# Editing an antibody against a DUF2171 protein

The target, a DUF2171 domain-containing protein from Alphaproteobacteria: MTADIFAIREHMEVIGKDGRHVGEVDHVLDRDIKLTRRDSEAIDGKHHLIPLDWVERVAPNERKVFLSCTQAEAEQRWRPVQ

The starting antibody Fv: VH: QVQLVQSGAEVKKPGSSVKVSCKASGGTFSTFVFSWVRQAPGQGLEWMGWINLLRGETNYAQKFQGRVIITADESSNTAYMELNSLKSEDTAVYYCAKIEKRSRYGGGGGGSVIDRIWGQGTMVTVSS VL: DIVLTQTPLSLPVSLGDQASISCRSSQSDDDDSEEPVAHWYLQKPGQSPKLLIYKTSNRASGVPDRFSGSGSGTDFTLKISRVEAEDLGVYFCSQINHDGTYTFGAGTKLELK

H: and L: mark antibody heavy- and light-chain residues, numbered sequentially along each chain; unprefixed residues belong to the target. Nothing here was measured: every structure and binding outcome is a prediction.

The site centred on a highly charged loop, Thr36 to Gly45. The light chain met its arginines, Arg37 and Arg38, with acidic side chains. The heavy chain covered Ala42 to Asp44 and reached Glu13, His21 and the helix carrying Glu75 and Gln76.

## Round 1: H:Ile99→Phe, L:Val37→Phe, L:His98→Tyr

H:Ile99 lay against Ala42 and L:Val37 against Arg38, while L:His98 touched and hydrogen-bonded to Arg37. The predicted verdict on these edits was essentially unchanged binding.

The phenylalanines additionally reached Ile43 and Glu41, respectively, but the tyrosine lost the hydrogen bond. Gains and losses may have cancelled, and the starting design stayed.

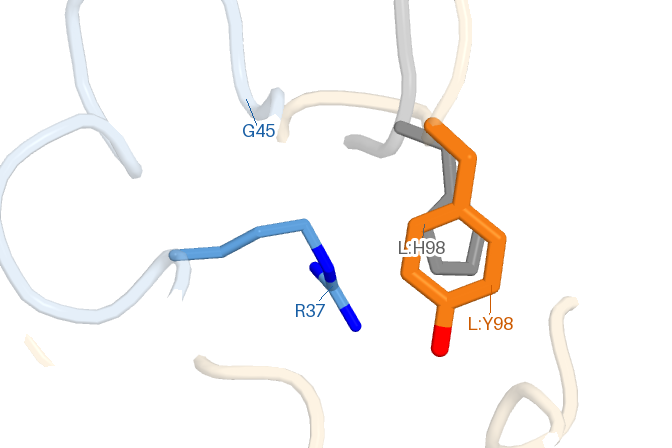
L:His98→Tyr near Arg37 and Gly45, with the old side chain gray, the new one orange and target residues blue. The close-ups each come from a single predicted structure, whose polar contacts are dashed; the discussion ignores those that don't recur across predictions.

## Round 2: H:Leu54→Trp

In CDR-H2, H:Leu54 rested against Ala72, Glu75 and Gln76. This edit was flagged for a large predicted affinity loss.

No reliable pose emerged, and the edit was dropped. The rigid indole was probably too bulky for a spot where leucine already met the helix.

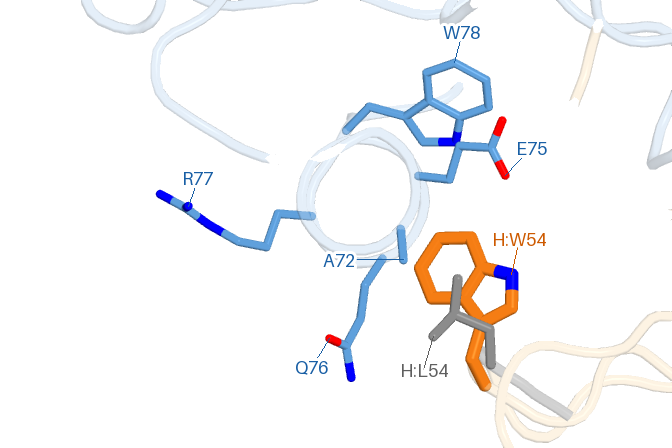
H:Leu54→Trp laid onto the earlier pose, near Ala72, Glu75 and Gln76.

## Round 3: H:Arg55→Ile, H:Glu100→Asp, H:Ser103→Gln

H:Arg55 hydrogen-bonded to the backbone of Glu75 and Gln76. H:Glu100 had no stable contact, and H:Ser103 bonded to Glu13 and touched His21. Incorporating the edits was predicted to reduce affinity sharply.

The variant could not be placed confidently and was discarded. Isoleucine cannot donate arginine's side-chain hydrogen bonds, a plausible cost, though the edits were not separated.

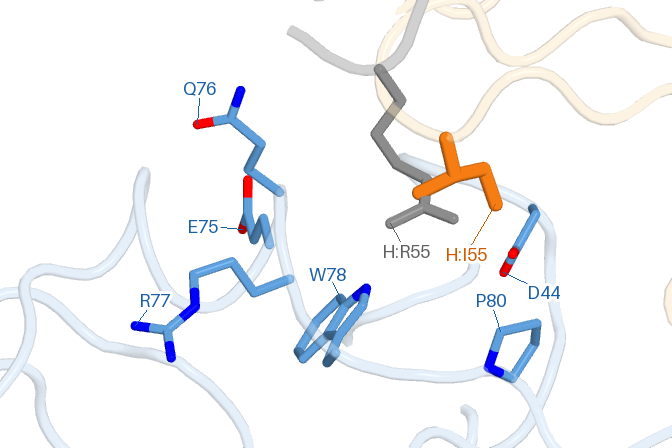
H:Arg55→Ile near Glu75, Gln76 and Trp78.

## Round 4: H:Lys101→Met, L:Ser33→Leu, L:Tyr102→Arg

H:Lys101 formed a salt bridge with Glu75 and bonded to the backbone of Val22 and Asp39. L:Ser33 grazed Asp26, and L:Tyr102 bonded to the backbone of Glu41 and Ala42. Given these edits, the model expected greatly diminished binding.

The pose was uncertain and the set was rejected. Methionine has roughly lysine's reach without its charged amine, making that lost network a suspect.

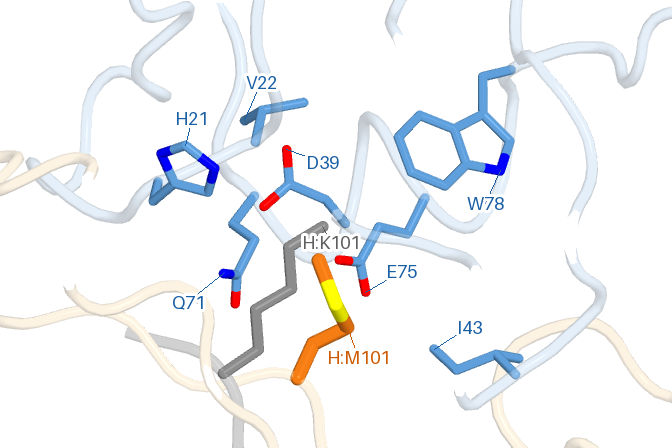
H:Lys101→Met near Val22, Asp39 and Glu75.

## Round 5: H:Asn52→Thr, L:Ser33→Ala, L:Tyr102→Glu

H:Asn52 brushed Ile43 and L:Ser33 brushed Asp26; L:Tyr102 bonded to the Glu41–Ala42 backbone. The computed verdict was reduced binding.

No dependable pose was found, and nothing was kept. A glutamate near Glu41 might have been repelled, but the other edits could also have contributed.

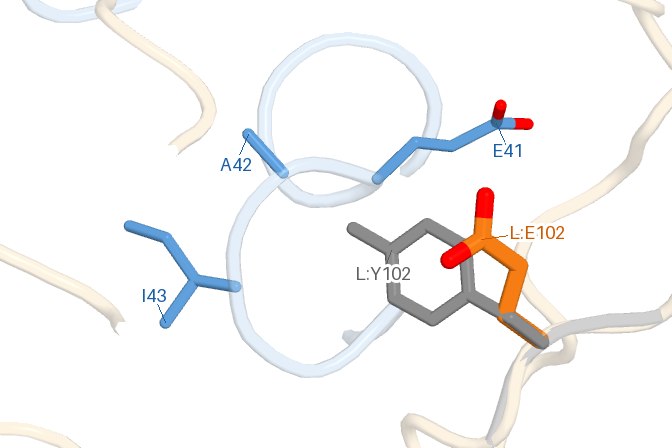
L:Tyr102→Glu laid onto the earlier pose, near Glu41, Ala42 and Ile43.

## Round 6: H:Arg55→Phe, H:Ser103→Gly, L:Asp99→Asn

H:Arg55 held the helix backbone, H:Ser103 met Glu13 and His21, and L:Asp99 skimmed Asp44. The prediction flagged a large affinity loss.

The variant lacked a credible pose and was set aside. Both heavy-chain edits removed hydrogen-bonding groups, which may have loosened two parts of the interface at once.

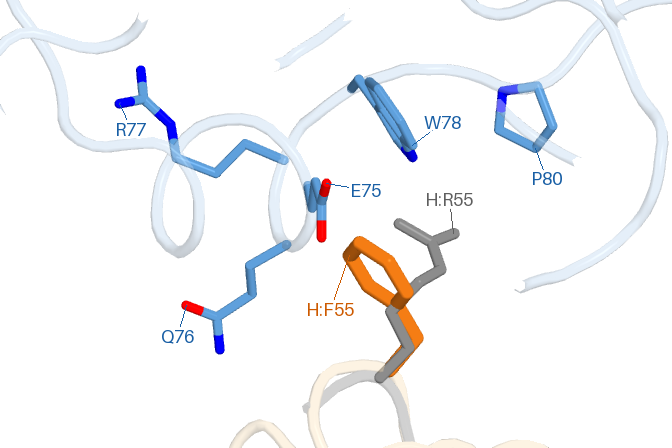
H:Arg55→Phe laid onto the earlier pose, near Glu75, Gln76 and Trp78.

## Round 7: H:Arg55→Tyr, H:Ser112→Lys, L:Gly100→Asp

H:Arg55 bonded to the helix, H:Ser112 lay against His21 and bonded to it through its own backbone, and L:Gly100 shared a backbone hydrogen bond with Asp44. Incorporating these edits was expected to lower affinity.

With the pose unresolved, they were dropped. Tyrosine lacks arginine's charge and multiple donors, and the new aspartate may have been repelled by Asp44.

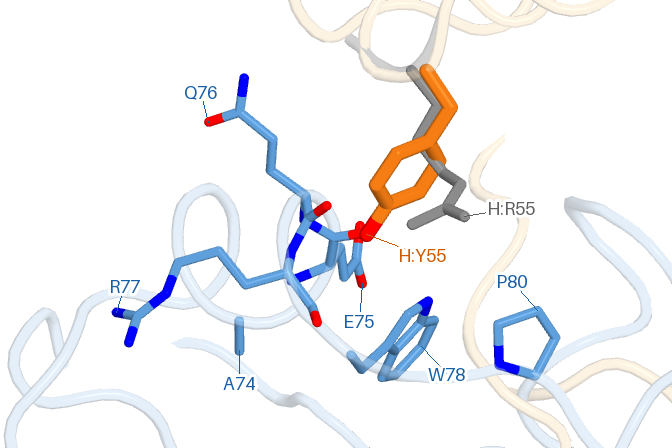
H:Arg55→Tyr laid onto the earlier pose, near Glu75, Gln76 and Trp78.

## Round 8: H:Ser103→Phe, L:Gly100→Tyr, L:Tyr102→Phe

H:Ser103 bonded to Glu13, while L:Gly100 and L:Tyr102, in CDR-L3, bonded to the backbone between Glu41 and Asp44. Given the edits, the model expected much weaker binding.

No trustworthy pose resulted, and the starting design remained. Two hydroxyls had gone, and a ring replacing glycine may have crowded the target loop.

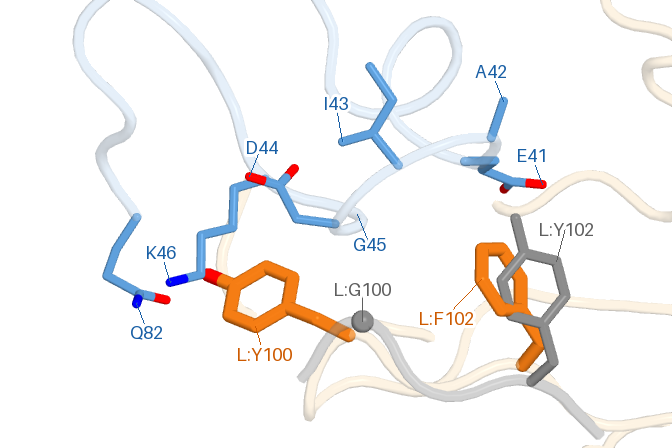
L:Gly100→Tyr and L:Tyr102→Phe laid onto the earlier pose, near Glu41, Ala42 and Asp44.

## Round 9: H:Arg102→Tyr, H:Gly111→Asn, L:Ile96→Gln

H:Arg102 grazed His21, H:Gly111 grazed His21, Glu24 and Asp39, and L:Ile96 lay against Glu41 and Gly45. The modelled verdict was binding about as before.

The pose shifted. The asparagine made a backbone bond with Arg38 and the glutamine bonded to Ile43's backbone, while the tyrosine found no lasting partner. Bonds to Asp39 and Glu13 disappeared, perhaps offsetting those gains. The edits were not retained.

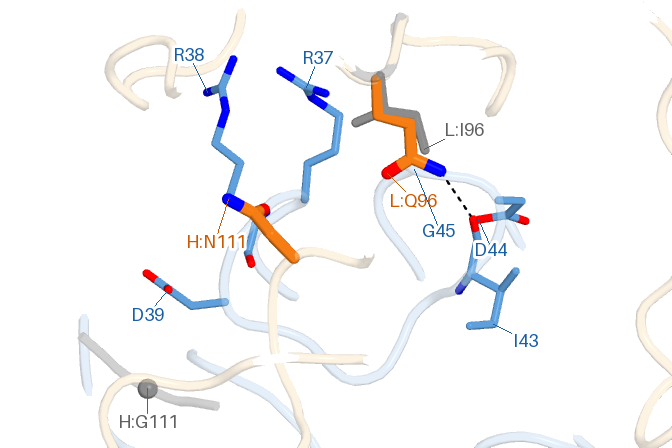
H:Gly111→Asn and L:Ile96→Gln near Arg38 and Ile43, with the old binder laid onto the new pose.

## Round 10: H:Ser103→Leu

In CDR-H3, H:Ser103 bonded to Glu13 and touched His21. This edit was flagged as likely to leave predicted affinity about the same.

Leucine settled against Arg20 instead and was not adopted. The serine's bond thus seemed dispensable, so its loss alone probably did not explain rounds 3, 6 and 8.

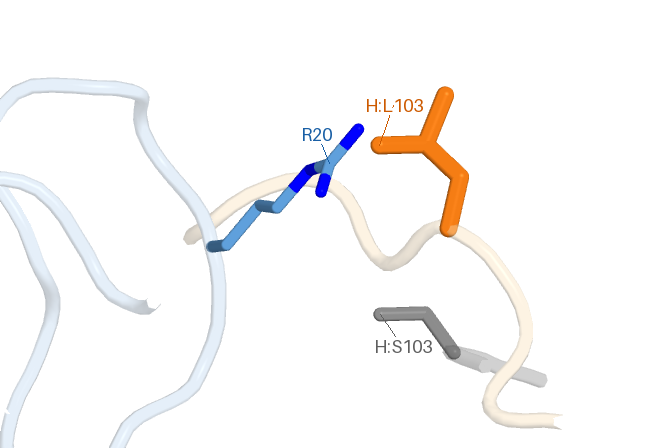
H:Ser103→Leu near Arg20, with the old binder laid onto the new pose.

## Round 11: H:Gly107→Tyr, L:Glu35→Asp, L:Val37→Trp

H:Gly107 skimmed Lys64, L:Glu35 bonded to Arg38 through its own backbone, and L:Val37 rested against Arg38. Incorporating the edits was predicted to weaken binding.

The complex was poorly defined and the set was discarded. Phenylalanine had been accommodated at L:37 in round 1, but tryptophan may have been too large, or CDR-H3 may have needed glycine's flexibility.

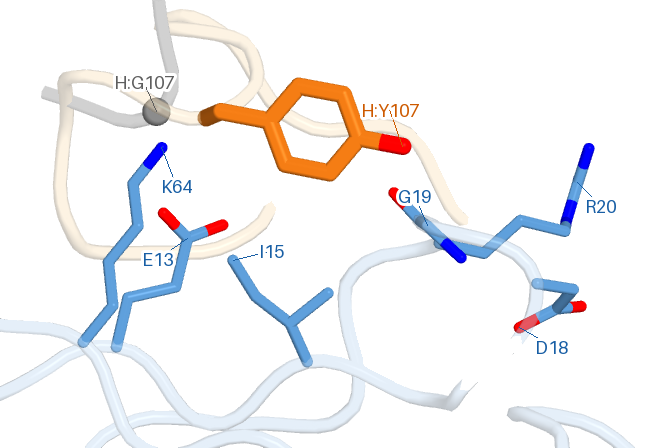
H:Gly107→Tyr near Glu13, Gly19 and Lys64.

## Round 12: H:Thr31→Tyr, H:Tyr105→Trp, H:Ser112→Glu

H:Thr31 brushed Ala72, H:Tyr105 had no persistent contact, and H:Ser112 touched and bonded to His21. Given these edits, the model expected improved binding, and the variant became the best design so far.

Neither new ring made a stable contact. The glutamate still touched His21 but lost the bond and sat near the like-charged Asp39. The pose shifted, bringing H:Arg55 against Pro80 and L:Val37 against Glu41. These contacts did not clearly explain the gain.

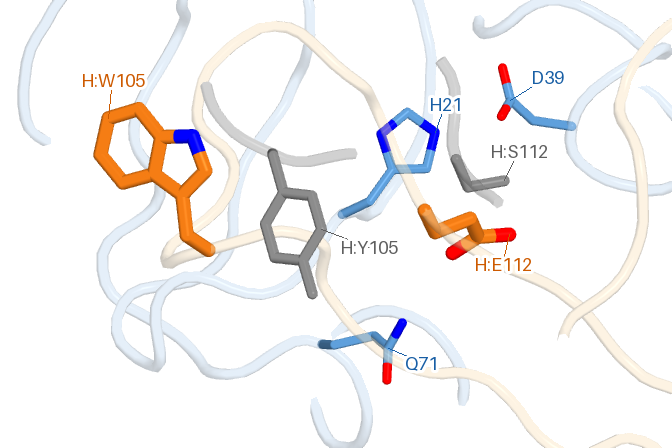
H:Ser112→Glu and H:Tyr105→Trp with His21, Asp39 and Gln71.

## Round 13: H:Arg55→Leu, L:Glu34→Trp, L:His98→Tyr

H:Arg55 now bonded to the backbone of Gln76 and Trp78. L:Glu34 formed a salt bridge with Arg38, and L:His98 bonded to Arg37. The predicted verdict was greatly reduced binding.

No convincing pose emerged, so round 12's design stood. Since L:His98→Tyr had been tolerated in round 1, removing the two charged side chains was the likelier cause.

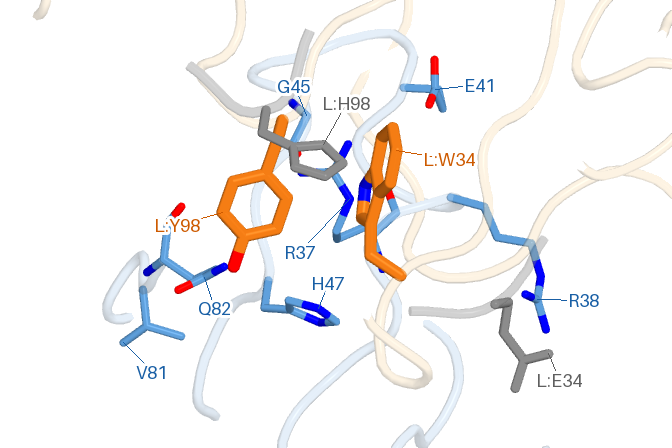
L:Glu34→Trp and L:His98→Tyr laid onto the earlier pose, near Arg37 and Arg38.

## Round 14: H:Phe29→Tyr, H:Leu53→Pro, L:Asp99→Arg

H:Phe29 and H:Leu53 had no regular target partners, and L:Asp99 grazed Asp44 and Lys46. The prediction flagged a large affinity gain, and all three edits were carried forward.

The tyrosine hydrogen-bonded to Gln71, while the proline and arginine made no lasting contact. Elsewhere, H:Tyr31 met Gln76, H:Phe32 met Ile43 and H:Glu57 paired with Lys46, although H:Arg55 lost its bond to Gln76. The added hydroxyl, a stiffer CDR-H2 or the removal of an acid near Asp44 could each have helped.

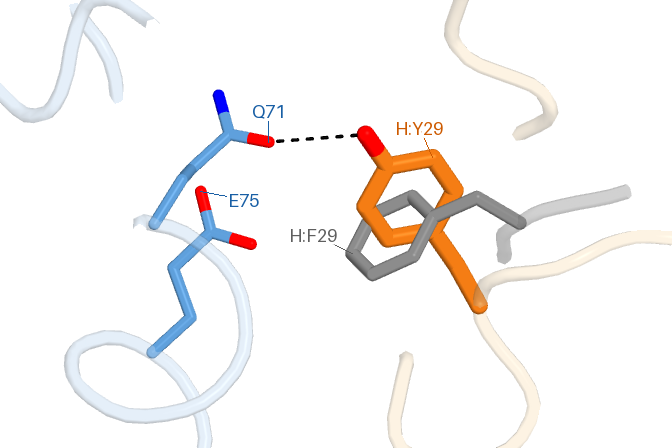
H:Phe29→Tyr near Gln71 and Glu75, with the old binder laid onto the new pose.

## Round 15: H:Gly111→Ser

H:Gly111, in CDR-H3, no longer approached the target consistently. Incorporating serine was expected to leave affinity much as it was.

The serine also found no partner, probably explaining its neutrality. Elsewhere, two interactions with Arg20 appeared and a salt bridge with Arg37 vanished. Glycine stayed.

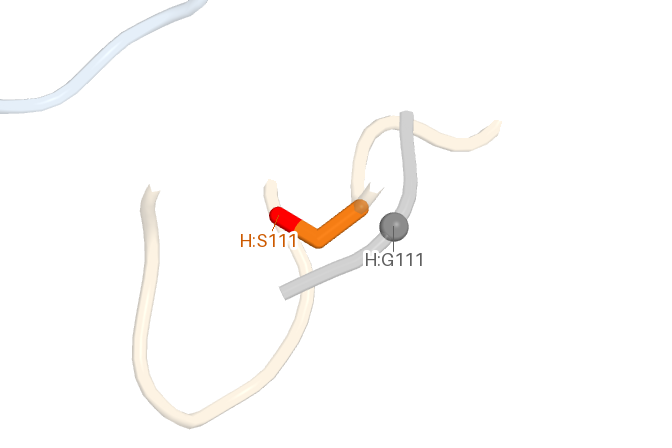
H:Gly111→Ser with the old binder laid onto the new pose and no target residue close enough to draw.

## Round 16: L:Tyr102→Arg

By now L:Tyr102 only brushed Glu41. Given this edit, the model expected improved binding, and the arginine was kept.

It merely grazed Ala42 and Ile43. Elsewhere, H:Glu57 bonded to Gln82, H:Ile99 met Ile43 and H:Ser103 met Gln71, while H:Tyr29 lost its bond to Gln71. Positive charge may have suited the nearby acids, but no direct contact explained the gain. The same edit had fared badly in round 4, with companion edits and when the tyrosine still made backbone bonds, so context apparently mattered.

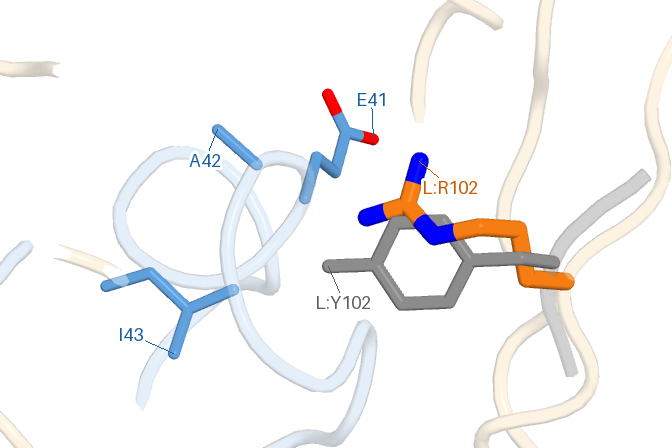
L:Tyr102→Arg near Glu41, Ala42 and Ile43.

## The resulting design

The best design overall combined rounds 12, 14 and 16: VH: QVQLVQSGAEVKKPGSSVKVSCKASGGTYSYFVFSWVRQAPGQGLEWMGWINPLRGETNYAQKFQGRVIITADESSNTAYMELNSLKSEDTAVYYCAKIEKRSRWGGGGGGEVIDRIWGQGTMVTVSS VL: DIVLTQTPLSLPVSLGDQASISCRSSQSDDDDSEEPVAHWYLQKPGQSPKLLIYKTSNRASGVPDRFSGSGSGTDFTLKISRVEAEDLGVYFCSQINHRGTRTFGAGTKLELK

Its modelled interface was confident, and its predicted binding far exceeded the starting design's.

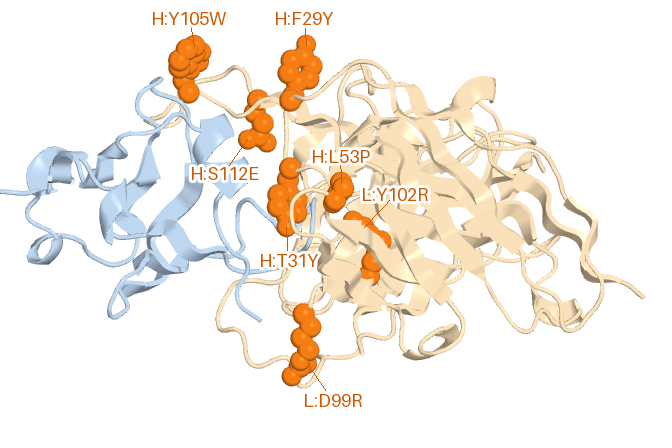
The final complex, with the target pale blue, the binder pale orange and side chains changed from the start as orange spheres.

## What the target wants from a binder

The predictions favored oppositely charged partners for the target's charges: H:Lys101 for Glu75, H:Arg104 for Glu13 and H:Glu57 for Lys46. They favored nonpolar or aromatic surfaces for packing, with H:Tyr31 and H:Ile99 at Ile43, H:Trp50 at Asp44 and Lys46, H:Trp105 at Gly19 and Arg20, and the moderately sized H:Leu54 at Gln76.

Hydrogen bonds completed the modelled interface. H:Ser103, H:Arg104 and H:Gly106 used their backbones to hold Gly19 to His21, while the polar L:Glu34, L:His39 and L:Lys55 held the backbone of Arg37, Arg38 and Glu41. At L:102, arginine was favored over tyrosine in the later design.

The clearest thing to avoid was tryptophan at H:54. The predictions also disfavored every set that removed the charge at H:55, H:101 or L:34, or replaced glycine at L:100 or H:107. None of those edits was tested alone, and H:Arg55 was not among the final contacts, so these cautions remained tentative.